Editing a nanobody against CUL2

The target was CUL2, with this sequence: MSYSNKRTKFKIMSVAMKEAPQETERIRTNTDEDRKWQIQAAIVRIMKARKQLRHNLLIEEVIKQLNGRFNPSVSAIKKSIESLIEKQYMERTQNSKDEYCYIA

The starting nanobody, numbered sequentially rather than by an antibody scheme, was: EVQLVESGGGLVQAGESLRLSCAASGSIESWDLLGWYRQPPGKQREGVAAILEDDLTAYAESVKGRFAISKANAKNTVYLQMNSLRPEDTAVYYCKVTGPEGDYWGQGTQVTVSS

All structures here were modeled, and every effect on binding was predicted from them rather than measured.

The first round changed the binder's aspartate 54 to asparagine in CDR2 and lysine 96 to glutamate in CDR3. Asp54 had formed a salt bridge with target Lys48 and hydrogen bonds with target Tyr89 and Tyr102, while Lys96 had paired with target Asp34. Predicted affinity decreased sharply from the starting design. Both salt bridges disappeared, the pose shifted, and binder Leu56 lost its backbone hydrogen bond to Tyr89. Glu96 sat near Asp34, so repulsion probably contributed.

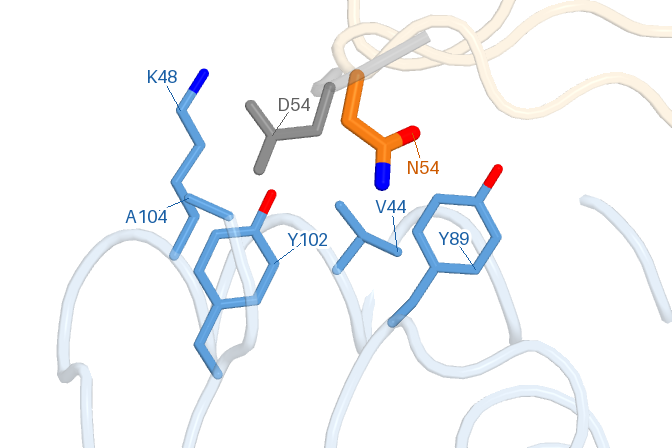
Aspartate 54 to asparagine near target Val44, Lys48, Tyr89 and Tyr102, with the old side chain gray, the new one orange and target residues blue. These views use one predicted model apiece and draw its polar contacts as dashes; the text goes by what most predictions agree on, which may be fewer bonds.

The starting design remained the current lead, and round two changed its alanine 50 to threonine and leucine 52 to proline, both in CDR2. Ala50 had rested against target Trp37, and Leu52 against target Gln40 and Ala41. The variant was a far poorer predicted binder. It could not be placed reliably on CUL2, leaving no contacts to interpret, though proline may have distorted the backbone.

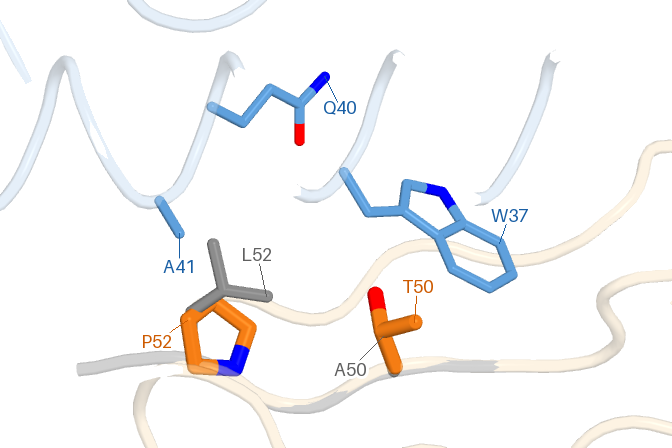
Leucine 52 to proline and alanine 50 to threonine, laid onto the earlier pose beside target Trp37, Gln40 and Ala41.

Next came leucine 33 to isoleucine in CDR1, with aspartate 54 to phenylalanine. Leu33 had touched target Trp37 and Gln38, and Asp54 had paired with target Lys48. The predicted effect was strongly negative. Ile33 additionally reached target Ala41, and Phe54 lay against target Val44, Lys48, Tyr89 and Tyr102, but binder Leu52 lost Ala41 and binder Leu56 lost its backbone bond to Tyr89. The new side chains may have displaced their neighbors.

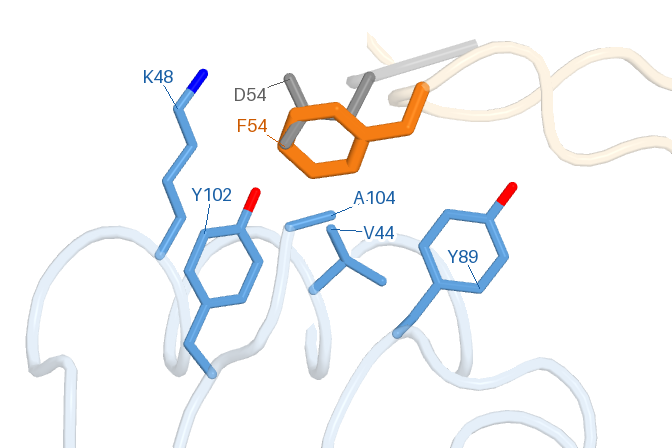
Aspartate 54 to phenylalanine, with target Val44, Lys48, Tyr89 and Tyr102.

Round four changed glutamate 53 to tryptophan and tyrosine 59 to tryptophan in CDR2. Glu53 had formed a salt bridge with target Lys48, whereas Tyr59 had only grazed target Trp37. By the model, this variant was much less likely to bind. Trp53 spread over target Val44, Arg45 and Lys48, and Trp59 stayed peripheral. Binder Leu52 left target Ala41 and binder Asp54 lost its backbone bond to target Tyr89, suggesting crowding by the large ring at 53.

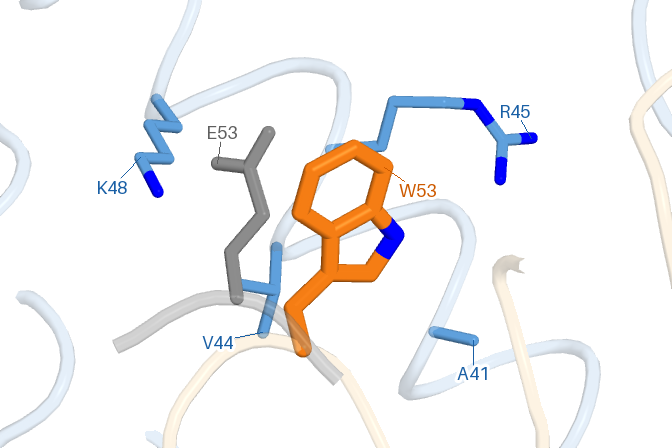
Glutamate 53 to tryptophan, with target Ala41, Val44, Arg45 and Lys48.

The fifth round combined aspartate 54 to glutamate, at the salt bridge with target Lys48, and alanine 58 to valine, at a CDR2 contact with target Trp37. The pair was computed to be unfavorable. Both interactions survived, but the pose shifted, and binder Leu56 and Thr57 lost their backbone bonds to target Tyr89 and Lys87, respectively. The longer acid may have kept its partner at the expense of the loop's position.

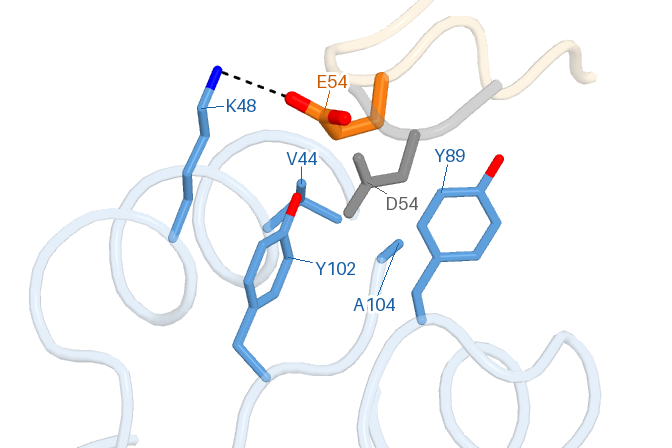
Aspartate 54 to glutamate, with target Val44, Lys48, Tyr89 and Tyr102.

In CDR3, round six changed threonine 98 to glutamate and glycine 102 to aspartate. Both old residues had merely brushed target Arg69. Predicted affinity decreased. Glu98 gained a salt bridge to Arg69 and touched target Gln38, while binder Asp102 stayed at the margin, so the contacts did not explain the loss.

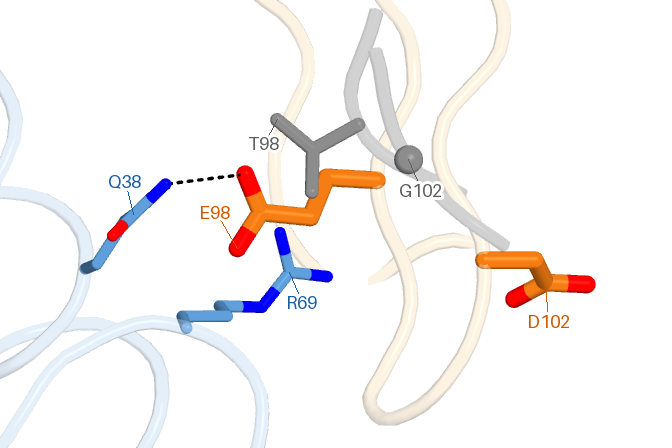
Threonine 98 to glutamate and glycine 102 to aspartate, with target Gln38 and Arg69.

Round seven paired aspartate 32 to phenylalanine in CDR1 with alanine 58 to valine. Asp32 had formed a salt bridge with target Arg45, and Ala58 had touched target Trp37. The result was a better predicted binder and became the current lead, carrying both edits forward. In a shifted pose, Phe32 lay against Arg45 and Val58 against Trp37. An aromatic ring can cover an arginine and valine offers more nonpolar surface than alanine, so either edit could have helped.

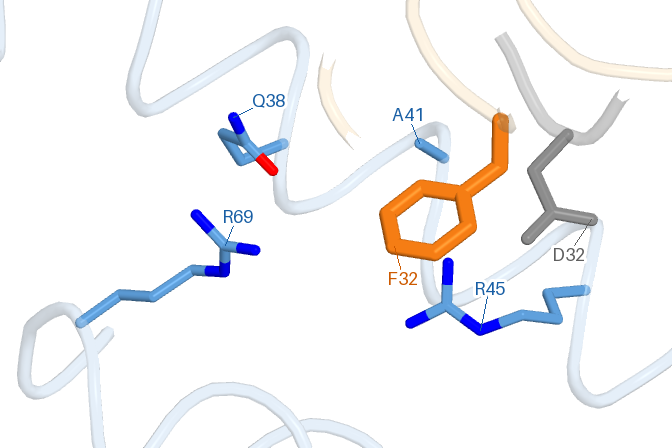
Aspartate 32 to phenylalanine, with target Gln38, Ala41, Arg45 and Arg69.

On this lead, round eight changed glutamate 53 to isoleucine and leucine 56 to valine in CDR2. Glu53 had come to rest on target Arg45, and Leu56 had met target Tyr89 through both packing and a backbone hydrogen bond. The predicted effect was negative. Both new side chains reached target Val44, but binder positions 54 and 56 lost their backbone bonds to Tyr89, which probably outweighed the added packing.

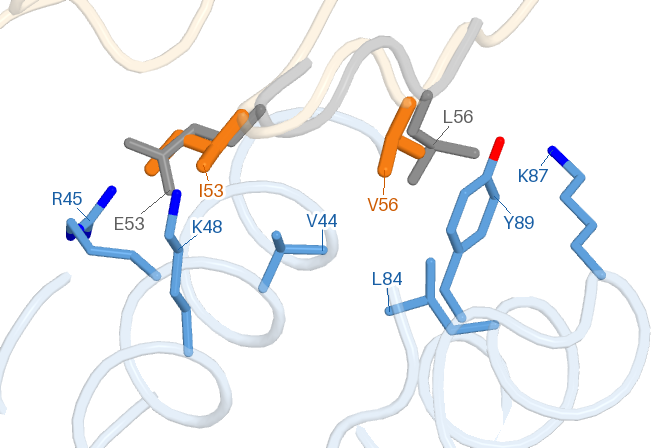
Leucine 56 to valine and glutamate 53 to isoleucine, with target Val44, Arg45, Lys48 and Tyr89.

Round nine took leucine 56 to valine together with threonine 98 to isoleucine. In the current lead, Leu56 lay on target Tyr89 and Thr98 hydrogen-bonded to target Gln38. Predicted affinity decreased greatly. Ile98 still touched Gln38 but had no hydroxyl to bond with it, and Val56 met target Val44 and Tyr89 in a shifted pose. The backbone bonds from binder positions 54 and 56 to Tyr89 vanished again, so losses in both loops may have added up.

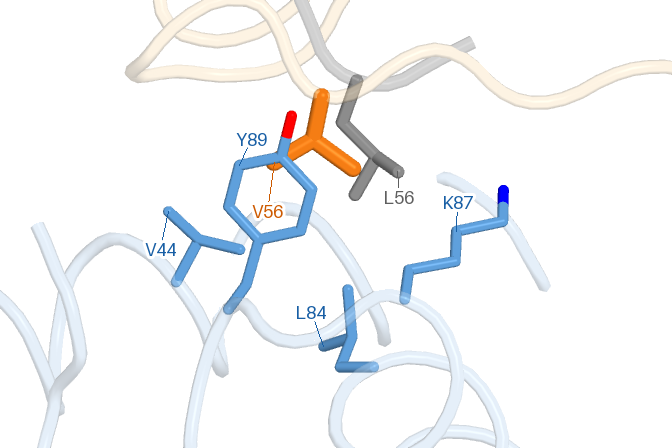
Leucine 56 to valine, with target Val44, Leu84, Lys87 and Tyr89.

The tenth round changed leucine 52 to tryptophan and aspartate 55 to lysine in CDR2. Leu52 had sat against target Gln40 and Ala41, while Asp55 had scarcely reached target Tyr89. These edits were computed to be highly unfavorable. Trp52 extended to target Val44 and Lys55 leaned on Tyr89, but the pose moved, and binder Asp54 lost both target Lys48 and its backbone bond to Tyr89. The added bulk plausibly pushed the loop out of place.

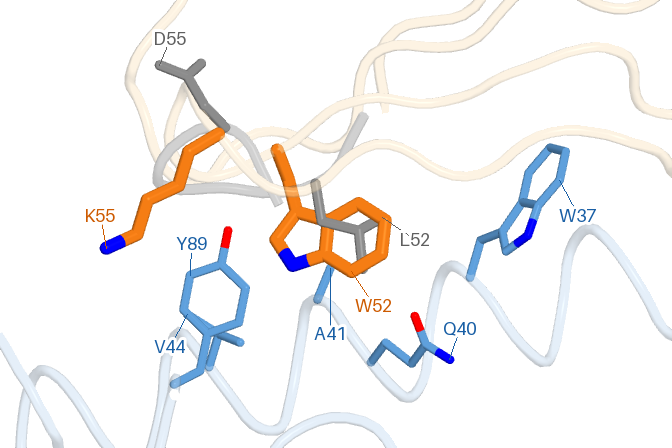
Leucine 52 to tryptophan and aspartate 55 to lysine, with target Trp37, Gln40, Ala41, Val44 and Tyr89.

Leucine 33 to serine and glycine 102 to serine followed. Leu33 had covered target Trp37 and Gln38, and binder Gly102 had only skimmed target Arg69. This was a much poorer predicted binder. Ser33 made no lasting contact with CUL2, and Ser102 remained at the fringe. Lost nonpolar packing at 33 was the likeliest cause, even though binder Leu52 now reached Trp37.

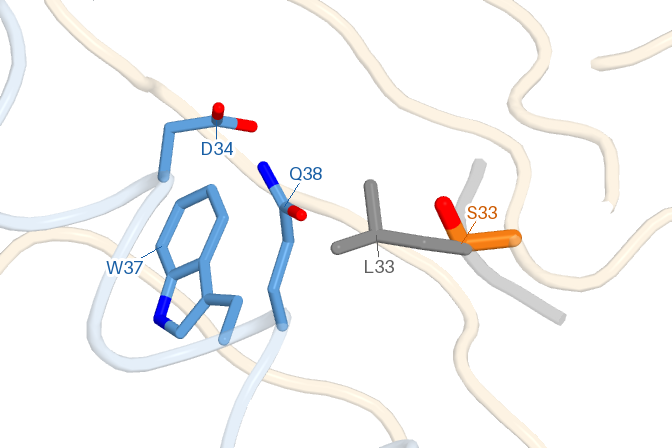
Leucine 33 to serine, with target Asp34, Trp37 and Gln38.

Round twelve changed phenylalanine 32 to isoleucine and leucine 56 to histidine, at the contacts with target Arg45 and Tyr89, respectively. The model rated the variant less likely to bind. Ile32 still touched Arg45, and His56 met target Val44 and Tyr89. The pose shifted, however, and binder positions 54 and 56 gave up their backbone bonds to Tyr89. As with valine, this suggested that leucine's shape helped seat the loop.

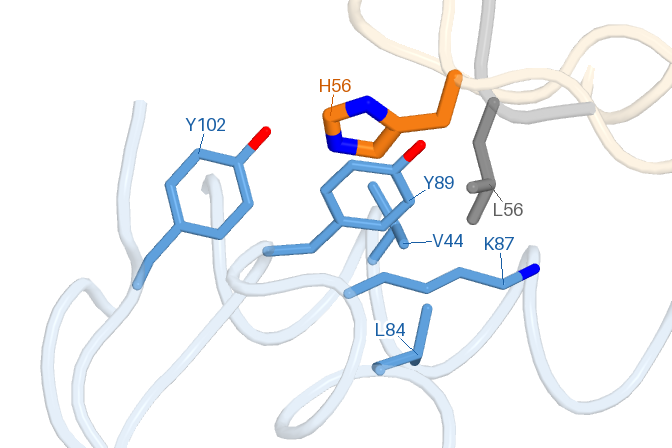
Leucine 56 to histidine, with target Val44, Leu84, Lys87, Tyr89 and Tyr102.

In round thirteen the edits were aspartate 55 to glutamate and leucine 56 to proline. Asp55 had been at the edge of target Tyr89, while Leu56 had packed and bonded against it. The predicted effect was large and negative. Glu55 stayed marginal and Pro56 touched target Val44 and Tyr89, but the shifted loop lost its backbone bonds to Tyr89 and its salt bridge to target Lys48. Proline restricts the backbone and lacks an amide hydrogen, which probably suited this site badly.

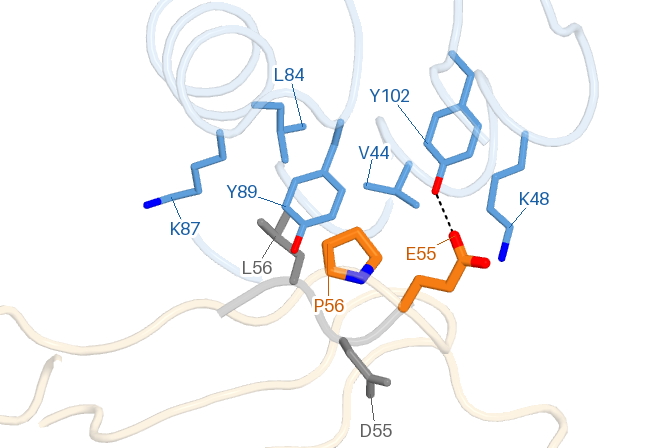
Leucine 56 to proline and aspartate 55 to glutamate, with target Val44, Lys48, Tyr89 and Tyr102.

Round fourteen changed aspartate 54 to valine and aspartate 55 to phenylalanine. Asp54 had engaged target Lys48, Tyr89 and Tyr102, whereas Asp55 had hardly touched Tyr89. Predicted affinity decreased. In the altered pose, Val54 found no stable partner, Phe55 lay on target Val44 and Tyr89, and binder Leu52 and Glu53 gained packing. That apparently did not repay the loss of the backbone bonds from binder positions 54 and 56 to Tyr89.

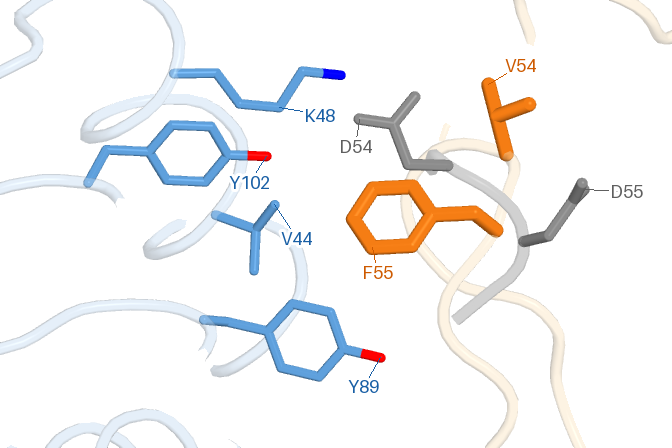
Aspartate 54 to valine and aspartate 55 to phenylalanine near target Val44, Lys48, Tyr89 and Tyr102, with the old binder laid onto the new pose.

The next round changed leucine 33 to histidine and alanine 50 to methionine. Both old residues had touched target Trp37, and Leu33 also target Gln38. The combination was computed to be very unfavorable. His33 kept only Gln38, while Met50 stretched across target Trp37, Gln40 and Ala41. As the pose moved, binder Phe32 left target Arg45 and binder Tyr37 stopped packing against target Asp34. A more polar residue at 33, crowding at 50, or both could have been responsible.

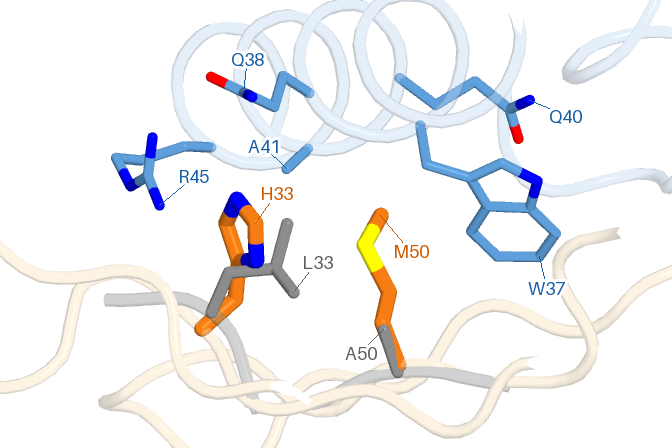
Leucine 33 to histidine and alanine 50 to methionine near target Trp37, Gln38, Gln40 and Ala41, with the old binder laid onto the new pose.

Round sixteen changed glutamate 53 to isoleucine and aspartate 54 to glycine. Glu53 had rested on target Arg45, and Asp54 had paired with target Lys48 and bonded to target Tyr89 and Tyr102. Predicted affinity increased, and both edits entered the current lead. In a shifted pose, Ile53 covered target Ala41, Val44 and Arg45, binder Leu56 gained target Lys87, and binder Lys96 came near the like charge of target Arg69. Gly54 gave up the salt bridge, yet it and Leu56 kept their backbone bonds to Tyr89. Since Ile53 had lost ground when paired with Val56, a flexible glycine and a retained leucine may have let it pack without breaking those bonds.

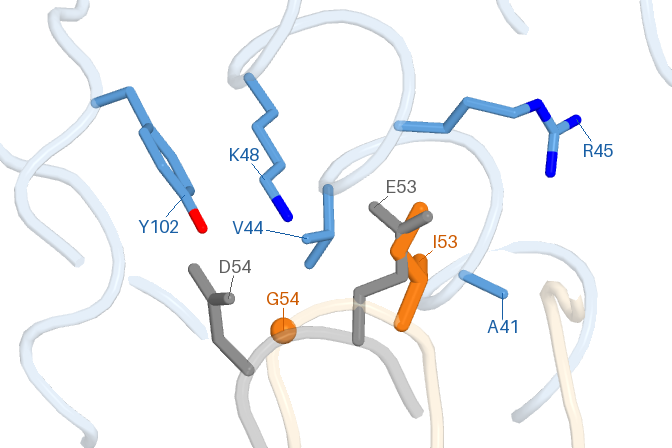
Glutamate 53 to isoleucine and aspartate 54 to glycine near target Ala41, Val44, Arg45 and Lys48, with the old binder laid onto the new pose.

Round seventeen changed isoleucine 53 to valine and valine 58 to phenylalanine. Ile53 had spanned target Ala41, Val44 and Arg45, and Val58 had touched target Trp37. By the model, the variant was far less likely to bind. Val53 no longer reached Ala41, Phe58 extended to target Gln40 and Lys87, and binder Thr98 lost its hydrogen bond to target Gln38 as the pose moved. The cause may have been too little bulk at 53, too much at 58, or both.

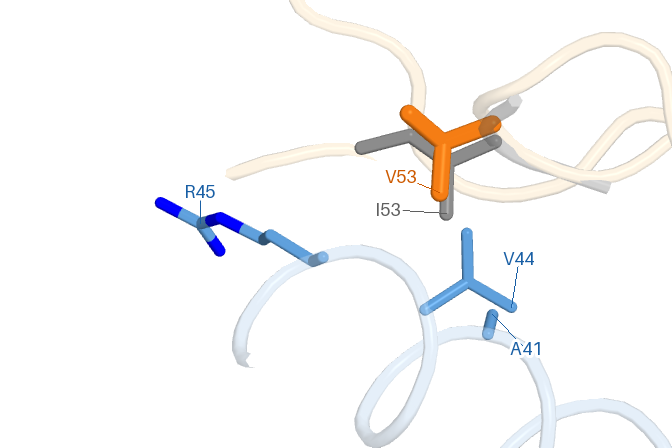
Isoleucine 53 to valine near target Ala41, Val44 and Arg45, with the old binder laid onto the new pose.

The best design overall came from round sixteen and carried Phe32, Ile53, Gly54 and Val58. It was a better predicted binder than the start, with a confidently modeled interface and this sequence: EVQLVESGGGLVQAGESLRLSCAASGSIESWFLLGWYRQPPGKQREGVAAILIGDLTVYAESVKGRFAISKANAKNTVYLQMNSLRPEDTAVYYCKVTGPEGDYWGQGTQVTVSS

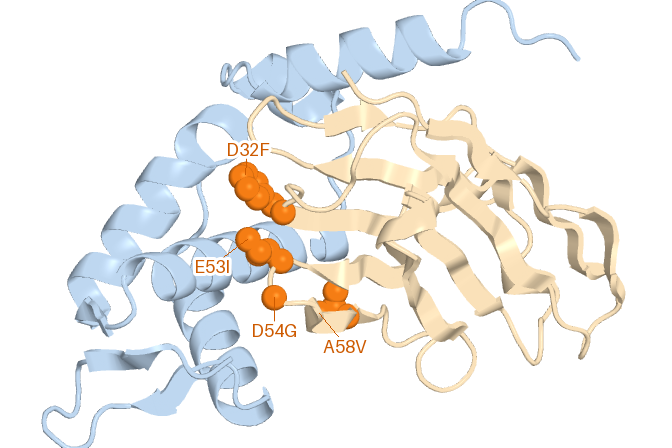
The whole final complex, with CUL2 pale blue, the nanobody pale orange and the side chains that differ from the start as orange spheres.

Against CUL2, the predictions favored closely fitted nonpolar side chains along the target helix from Trp37 to Arg45. Binder Leu33, Leu52 and the smaller Ala50 and Val58 surrounded target Trp37, while binder Ile53 covered target Ala41 and Val44 and joined the aromatic Phe32 on target Arg45. They also favored a CDR2 backbone bonded to target Tyr89, here through glycine at 54 and leucine at 56, whereas the starting salt bridges to target Arg45 and Lys48 were replaceable. Polar contacts completed the site, with binder Tyr37 and Lys96 on target Asp34, binder Thr98 on target Gln38, and binder Asp103 on target Arg69.

Because edits came in pairs, warnings about single positions remained inferences. The predictions disfavored designs with polar residues at binder position 33, larger side chains at 50, tryptophan at 52 or 53, phenylalanine at 58, proline in CDR2, replacements for Leu56, or an acid facing target Asp34. Most consistently, they disfavored new packing that came at the cost of a backbone hydrogen bond to target Tyr89.